The target is a DUF1540 domain-containing protein from Nocardia ignorata.

Target sequence: MAGLVFKCTVSDCSYNHDGCHAYAINVADNNGSADCGTFIPLSIKGGLDTVTSMVGACQRADCLHNRHLECAASDTHVGPGEGEHTARCLTYSAR

Starting antibody Fv, with heavy (HC) and light (LC) chains each numbered sequentially: VH: QVQLVQSGAEVKKPGSSVKVSCKASGGTFSRNVLSWVRQAPGQGLEWMGGIFPFRGSTNYAQKFQGRVTITADESTSTAYMELSSLRSEDTAVYYCARLAPGRKHVLDIWGQGTMVTVSS VL: DIQMTQSPSTLSASVGDRVTITCRASRDIEEYLAWYQQKPGKAPKLLIYLASRLQSGVPSRFSGSGSGTEFTLTISSLQPDDFATYYCQQRYWNSPFTFGGGTKVEIK

The two are predicted to dock like this:
């Protein structure tokens, strides 16, 4: 299976309640960082309890795992970004 | 809520193929990873492979690589597992099961199982 | 592949007994360990996920513990409904599913 979100350790994301429950995540380019563009830091929890989250699009075309703006890594991991209320793809690997 | 219903029991000869179906209801079929697990009589559980229908991506256990094909038909919400070159040791109950959403990494919903008997 | 070694293979016990089943992984799988119960003629039923978390609808007499390579399923007071076969299962990062060989819990 390709592009699945194995885990997310960003506990203040509204989609994270025992893992990511977003329909899909977008990996964005933020000044060289591979950020999770789907991150929502609200006090409520949301998402879909019946779907497996995946990387739906990846703007980091320089990533080793990027194939046609999709993710070819089997499992992906999202963790805290460098700024407050940010999240990043920790599976990102520059070519 | 999500239910998995499998096709009926089959009796097959050695050397033939079997194709077992697994129909999902009450869920979002394309967005659920479905796995196939078998159990020979009196034996343990053995994962065979899985499919993510949305991407059509598959993963197979090394033991079954080259003999198993897992497919999905989104229009009917049905997954299929085909096992070729059957031998007597392939006699087993074959289950389909759903990967739970989130980070649990477990099979939380199972079909009722399909008995496949391989004999002369 | 990550090998799961489960012990004992068979366990005889009486109603009310405390039952302990162990599972060892061939390498560190963190907490990505599940326990299933299976009765004859039925599909497996999930009991425990992430090593220690109880699945909804599972009686509180079931508990799981462990991390890394060593894991335990405990039934605090065995009930008639608990005579079954129990399997551990891992699905760690980029790993295929693998199951332990099973533990059959029988009436003494």
């Amino acid at each position: 299976m390709a592009g699945l979100v194995f885990k997310c350790t960003v506990s203040d994301c509204s989609y994270n309640h025992d893992g990511c429950h977003a329909y899909a995540i977008n990996v964005a380019d933020n000044n060289g960082s591979a950020d999770c563009g789907t991150f929502i830091p609200l006090s409520i929890k949301g998402g879909l309890d019946t779907v497996t989250s995946m990387v739906g699009a990846c703007q980091r075309a320089d990533c080793l795992h990027n194939r046609h703006l999709e993710c070819a890594a089997s499992d992906t991991h999202v963790g805290p970004g460098e700024g407050e209320h940010t999240a990043r793809c920790l599976t990102y690997s520059a070519r | 809520q999500v239910q998995l219903v499998q096709s009926g029991a089959e009796v097959k000869k050695p050397g033939s193929s079997v194709k077992v179906s697994c129909k999902a209801s009450g869920g979002t079929f394309s967005r659920n990873v479905l796995s196939w697990v078998r159990q020979a009589p009196g034996q343990g559980l053995e994962w065979m492979g899985g499919i993510f229908p949305f991407r059509g991506s598959t993963n197979y256990a090394q033991k079954f690589q080259g003999r198993v094909t897992i497919t999905a038909d989104e229009s009917t919400s049905t997954a299929y597992m085909e096992l070729s070159s059957l031998r007597s040791e392939d006699t087993a109950v074959y289950y389909c099961a759903r990967l739970a959403p989130g980070r649990k990494h477990v099979l939380d919903i199972w079909g009722q199982g399909t008995m496949v008997t391989v004999s002369s | 592949d990550i090998q799961m070694t489960q012990s004992p293979s068979t366990l005889s016990a009486s109603v009310g007994d405390r039952v302990t089943i162990t599972c060892r992984a061939s390498r560190d799988i963190e907490e990505y360990l599940a326990w299933y119960q299976q009765k004859p003629g039925k599909a497996p039923k999930l009991l425990i996920y992430l090593a220690s978390r109880l699945q909804s609808g599972v009686p509180s007499r079931f508990s799981g513990s462990g991390s890394g390579t060593e894991f335990t399923l405990t039934i605090s007071s065995l009930q008639p409904d608990d005579f079954a076969t129990y399997y551990c299962q891992q699905r760690y990062w980029n790993s295929p599913f693998t199951f332990g060989g099973g533990t059959k819990v029988e009436i003494k």

All structures and binding effects described here are computed, not measured.

## Candidate 1

The HC takes glutamine in place of Arg31, threonine in place of Arg55, histidine in place of Pro101 and serine in place of Gly102. The modeled complex suggests much looser binding than the baseline, here the starting design.

Gln31 lacks arginine's hydrogen bonds to target Tyr23, and Thr55 forfeits backbone hydrogen bonds and a salt bridge to target Glu70. His101 leaves target residues 49–51 for Asp18, Gly19 and His21, apparently without compensating.

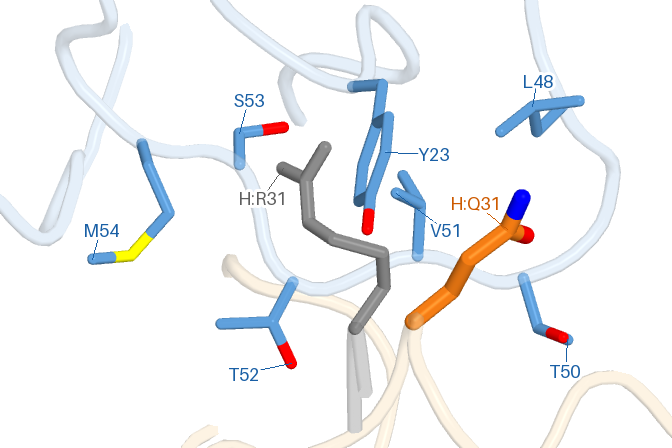
Glutamine (orange) in place of HC Arg31 (gray), with target residues including Tyr23 and Thr52 (blue). Dashes in these pictures mark polar contacts in a single prediction; the description keeps to bonds found in a majority of the models.

## Candidate 2

With asparagine in place of both HC Gly50 and HC Lys104, threonine in place of LC Arg91 and histidine in place of LC Trp93, the binder is expected to fall far short of the baseline.

The asparagines gain packing on target Met1 and Phe6. However, CDR-L3 loses its salt bridge to target Asp75 and all packing from position 93, plausibly the greater cost.

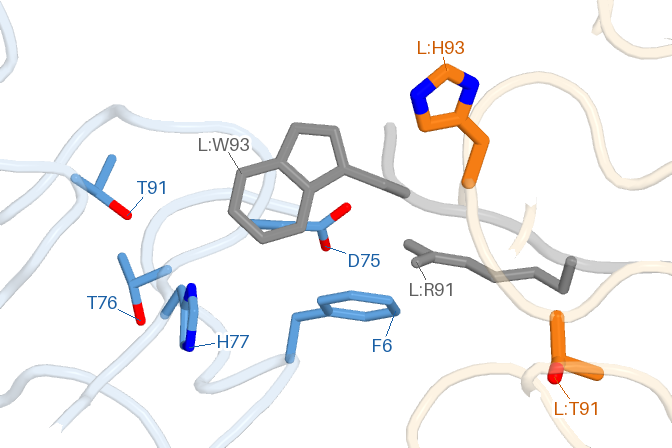
Histidine in place of LC Trp93 and threonine in place of LC Arg91, with target Phe6 and Asp75.

## Candidate 3

The HC edits are lysine in place of Arg31, proline in place of Gly50, tyrosine in place of Pro101 and glutamine in place of Arg103. The predicted outcome is a loss of affinity.

Lys31 rests against target Tyr23 without hydrogen bonds, and Pro50 makes no stable contact. Tyr101 loses target Asp49, while Gln103 exchanges target Asp18 for the Cys8 backbone. No single edit can be blamed.

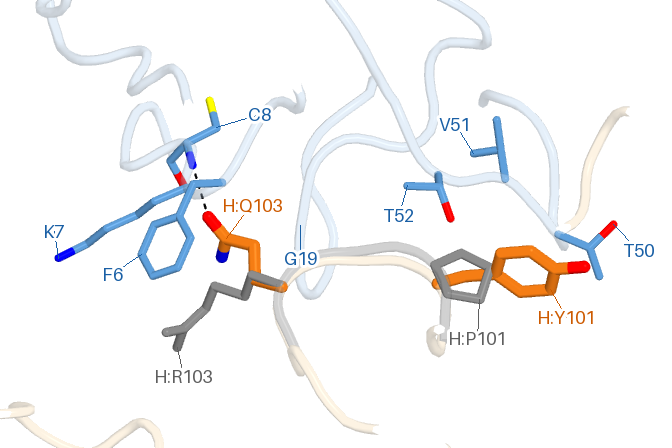
Glutamine in place of HC Arg103 and tyrosine in place of HC Pro101, with target Lys7, Cys8 and Thr50.

## Candidate 4

The variant with histidine in place of HC Lys104 is predicted to bind less strongly.

This CDR-H3 lysine only grazes target Asp18, whereas histidine hydrogen-bonds to the target's Val5 backbone and meets Phe6 and Thr52. Neighboring HC Arg103 loses its packing on target Lys7 and its backbone bond to Asp18, which may outweigh those gains.

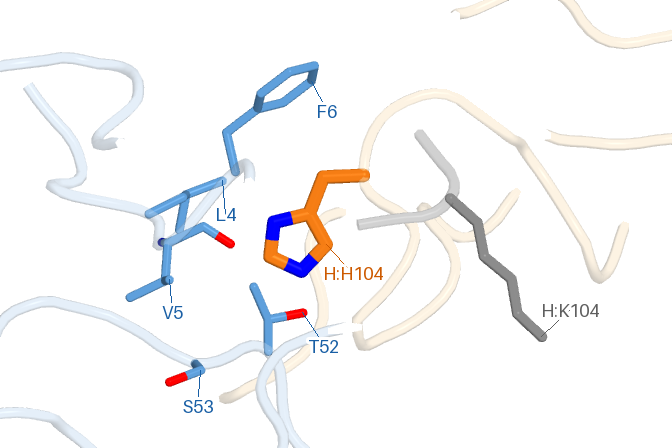
Histidine in place of HC Lys104 near target Val5, Phe6 and Thr52, with the old binder superposed on the new pose.

## Candidate 5

Modeling suggests that glutamate in place of HC Leu99 greatly loosens binding.

The CDR-H3 leucine only brushes target Thr52, yet the variant cannot be reliably placed on the target. Contacts do not explain this; a charge may disturb hydrophobic packing that supports the loop.

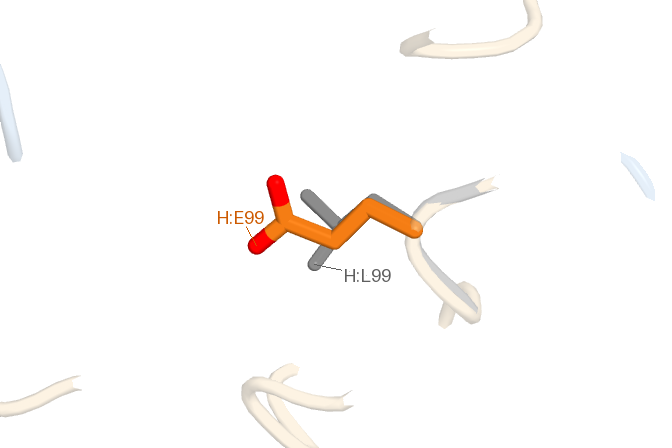
Glutamate in place of HC Leu99, with the variant superposed on the earlier pose.

## Candidate 6

Given asparagine in place of HC Arg31, serine in place of HC Thr58, alanine in place of HC Pro101 and leucine in place of LC Asn94, the binder is predicted to trail the baseline badly.

Side-chain hydrogen bonds to the target backbone disappear at Tyr23 and Thr52 (from HC 31) and at Asp75 (from LC 94). Ala101 scarcely reaches target residues 49–51, where proline packs. Position 58 is peripheral either way.

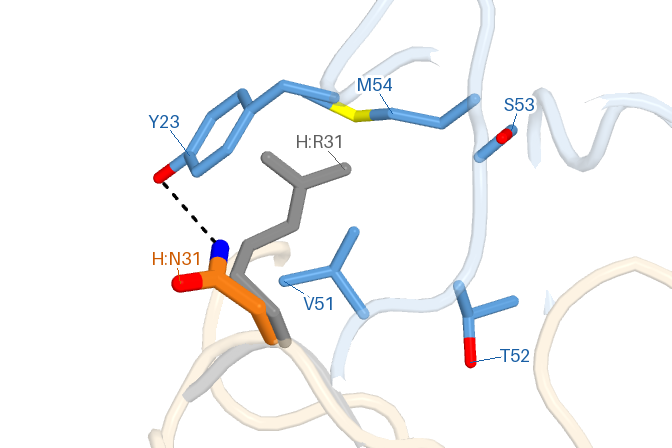
Asparagine in place of HC Arg31, with target Tyr23, Val51 and Thr52.

## Candidate 7

The sole edit is isoleucine in place of LC Trp93. The prediction is a gain of affinity, and this becomes the baseline.

Isoleucine keeps contact with target Phe6 and Asp75 while releasing Thr76 and His77. The contacts do not explain the gain, though a hydrophobic group smaller than indole may fit more comfortably.

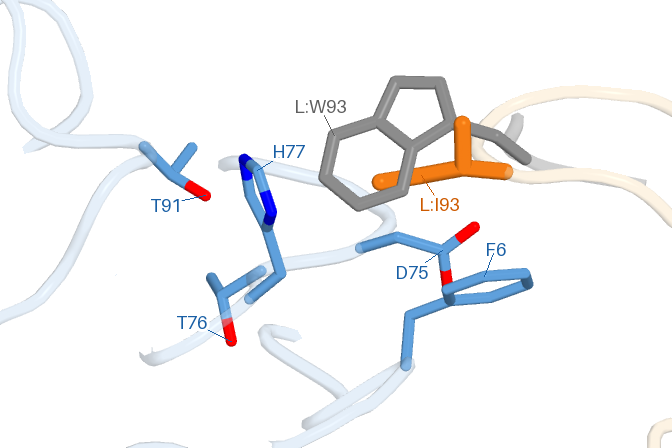
Isoleucine in place of LC Trp93, with target Phe6, Asp75, Thr76 and His77.

## Candidate 8

The variant with lysine in place of HC Arg31 and methionine in place of LC Tyr92 is predicted to bind more strongly. Both edits join the baseline.

Unlike in candidate 3, Lys31 retains the hydrogen bonds to the target backbone at Tyr23 and Thr52, suggesting that its fit depends on the accompanying edits. Met92, like tyrosine, only skims target Phe6. Their separate contributions are unresolved.

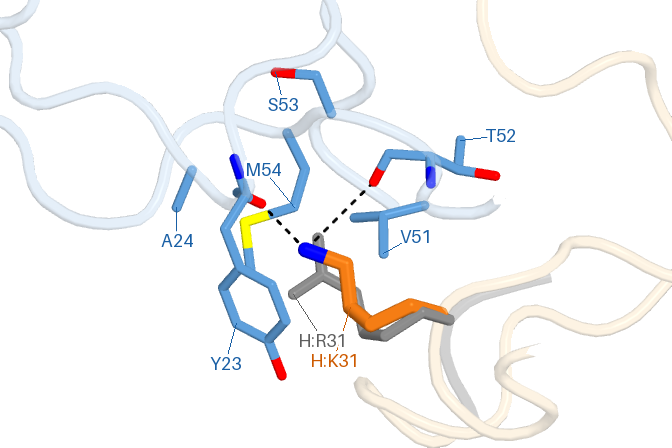
Lysine in place of HC Arg31, with target Tyr23, Val51 and Thr52.

## Candidate 9

The modeled complex indicates that histidine in place of HC Phe52 loosens binding.

This CDR-H2 phenylalanine covers target Ala2, Leu4 and Met54, but histidine keeps only Met54. A smaller, more polar ring likely suits this hydrophobic patch less well.

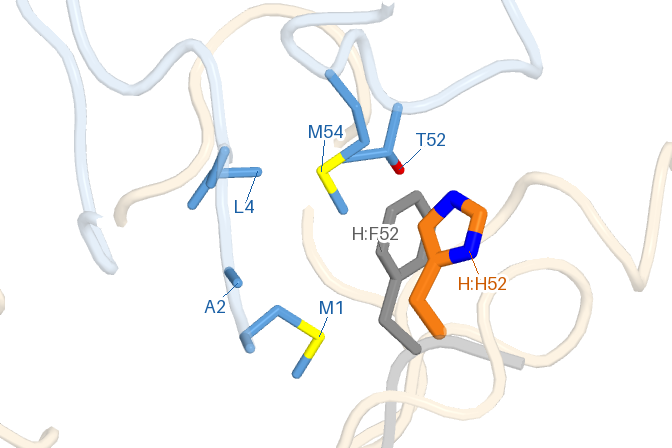
Histidine in place of HC Phe52, with target Ala2, Leu4 and Met54.

## Candidate 10

With asparagine in place of LC Ser52, the binder is expected to track the baseline closely. The edit is not kept.

Neither residue engages the target from this CDR-L2 position. HC His105 loses its packing on target Phe6, at no evident cost.

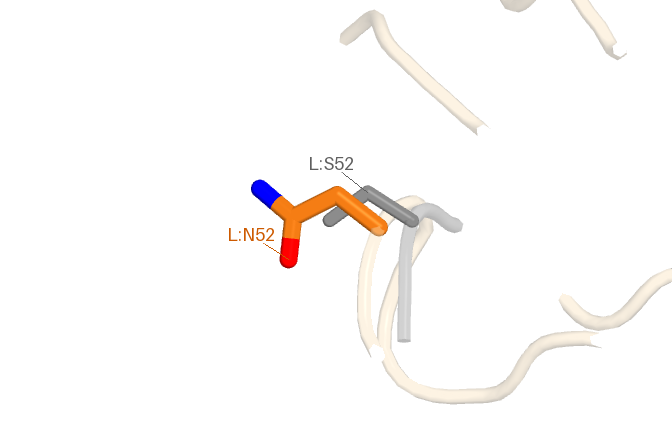
Asparagine in place of LC Ser52.

## Candidate 11

The edits are isoleucine in place of HC Lys31, asparagine in place of both LC Tyr49 and LC Arg53, and lysine in place of LC Arg91. The predicted outcome is a large loss of affinity.

No reliable binding mode emerges, so the new contacts are unknown. Isoleucine's side chain cannot replace lysine's hydrogen bonds, and the LC edits alter two partners of target Asp18 and the salt-bridge partner of Asp75. Any of these could contribute.

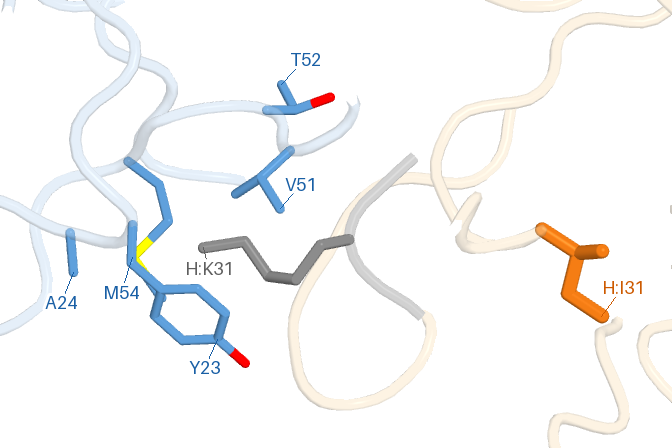
Isoleucine in place of HC Lys31, superposed on the earlier pose near target Tyr23 and Thr52.

## Candidate 12

The variant with asparagine in place of HC Lys31 is expected to bind far less strongly.

Asn31 preserves packing and main-chain pairing, but its side chain bonds to neither the Tyr23 nor the Thr52 backbone of the target. Nearby HC Thr28 also loses target Thr50 and Val51. This isolated edit suggests that lysine's reach, charge or both matter in CDR-H1.

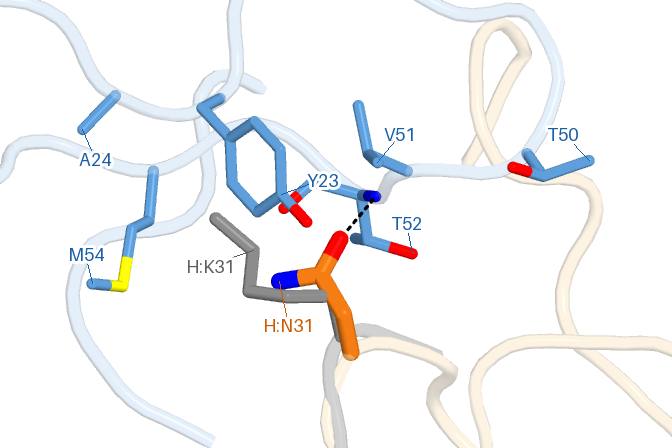
Asparagine in place of HC Lys31, with target Tyr23, Thr50 and Thr52.

## Candidate 13

This candidate has leucine in place of HC Thr28, aspartate in place of LC Tyr32, and histidine in place of both LC Arg91 and LC Asn94. Modeling suggests much looser binding.

The first three positions lose their hold on the target, including Val51, Phe6 and Asp75. The binder adopts another pose, with His94 near target Ser14 and His17, perhaps because several anchors vanish together.

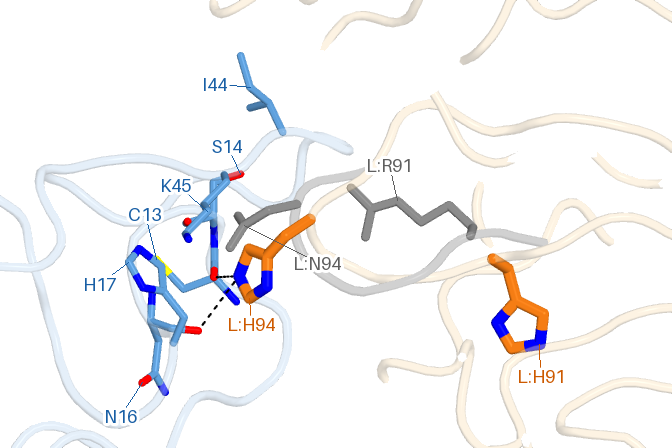
Histidine in place of LC Asn94 and LC Arg91, with target Ser14 and His17 and the old binder superposed on the new pose.

## Candidate 14

With glycine in place of HC Ser30, phenylalanine in place of HC Asn59, histidine in place of HC Lys104 and phenylalanine in place of LC Ile93, the binder is predicted to outbind the baseline. All four edits carry forward.

Phe59 adds packing on target Ala2, Phe93 extends to target Thr76, and Gly30 stays off the interface. His104 retains the hold on target Val5, Thr52 and Ser53 that lysine has in this background, but drops Phe6 and Cys20. Since histidine alone is predicted to be unfavorable in candidate 4, the added aromatic packing may be responsible, although no edit is isolated.

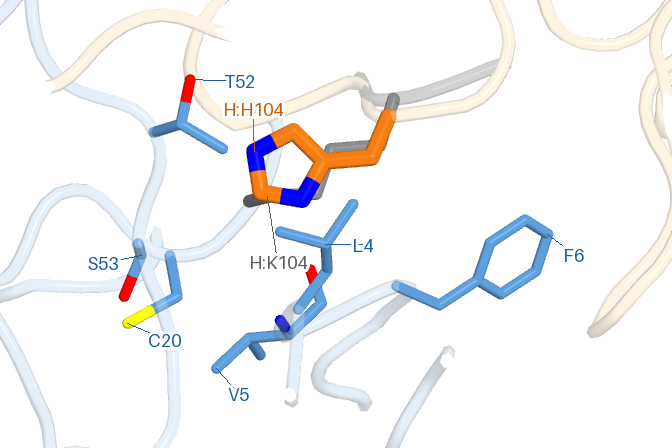
Histidine in place of HC Lys104, with target Val5, Thr52 and Ser53.

## Candidate 15

Four starting residues return: arginine in place of HC Lys31, asparagine in place of HC Phe59, tyrosine in place of LC Met92 and tryptophan in place of LC Phe93. The prediction is a large loss of affinity.

Arg31 keeps the backbone hydrogen bonds but loses target Met54. Asn59 releases target Ala2, Trp93 releases target Thr76, and position 92 remains marginal. The combined loss of packing is a plausible cause.

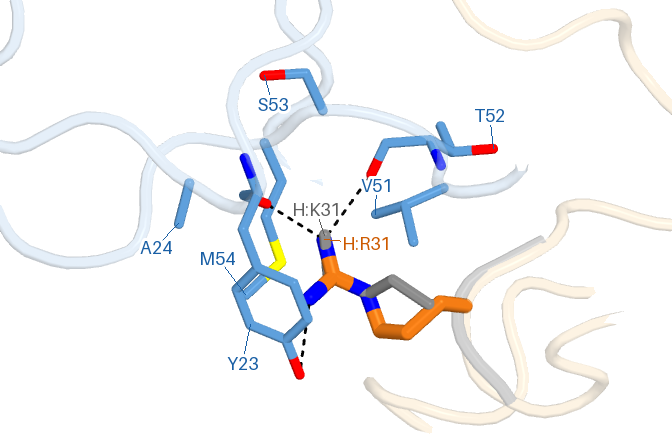
Arginine in place of HC Lys31, with target Tyr23, Thr52 and Met54.

## Final design and target preferences

Candidate 14 is the best design, with a confidently modeled interface and much stronger predicted binding than the start. It carries HC Gly30, Lys31, Phe59 and His104, and LC Met92 and Phe93.

Final sequence: VH: QVQLVQSGAEVKKPGSSVKVSCKASGGTFGKNVLSWVRQAPGQGLEWMGGIFPFRGSTFYAQKFQGRVTITADESTSTAYMELSSLRSEDTAVYYCARLAPGRHHVLDIWGQGTMVTVSS VL: DIQMTQSPSTLSASVGDRVTITCRASRDIEEYLAWYQQKPGKAPKLLIYLASRLQSGVPSRFSGSGSGTEFTLTISSLQPDDFATYYCQQRMFNSPFTFGGGTKVEIK

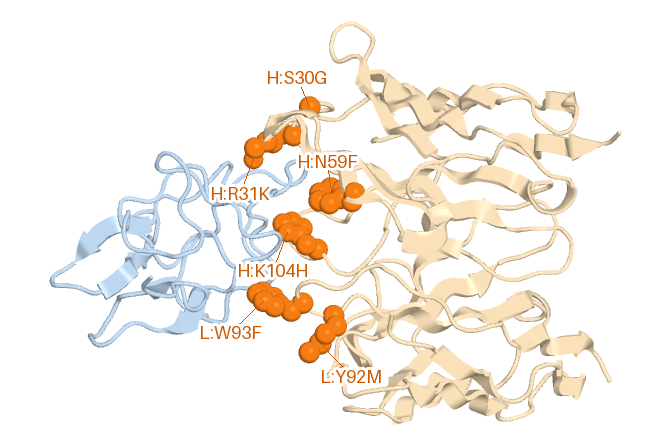
The final complex, with the target pale blue, the binder pale orange and side chains that differ from the start as orange spheres.

On the HC, the predictions favor a long, positive hydrogen-bond donor at 31, lysine in the best design, for the target's Tyr23 and Thr52 backbone. They favor Phe52 against target Leu4 and Met54, and retention of Leu99. Evidence from combined edits also supports Arg55 and Phe59 beside the target's N-terminus, and Pro101 against its residues 49–51.

On the LC, they favor isoleucine or phenylalanine over tryptophan at 93, beside target Phe6. Less directly, they support Tyr32 on that same ring, Arg91 and Asn94 at target Asp75, and Tyr49 and Arg53 at target Asp18.

The predictions argue against a short side chain at HC 31, a polar ring at HC 52, an acid at HC 99, and stripping the target's two aspartates, Asp18 and Asp75, of their partners.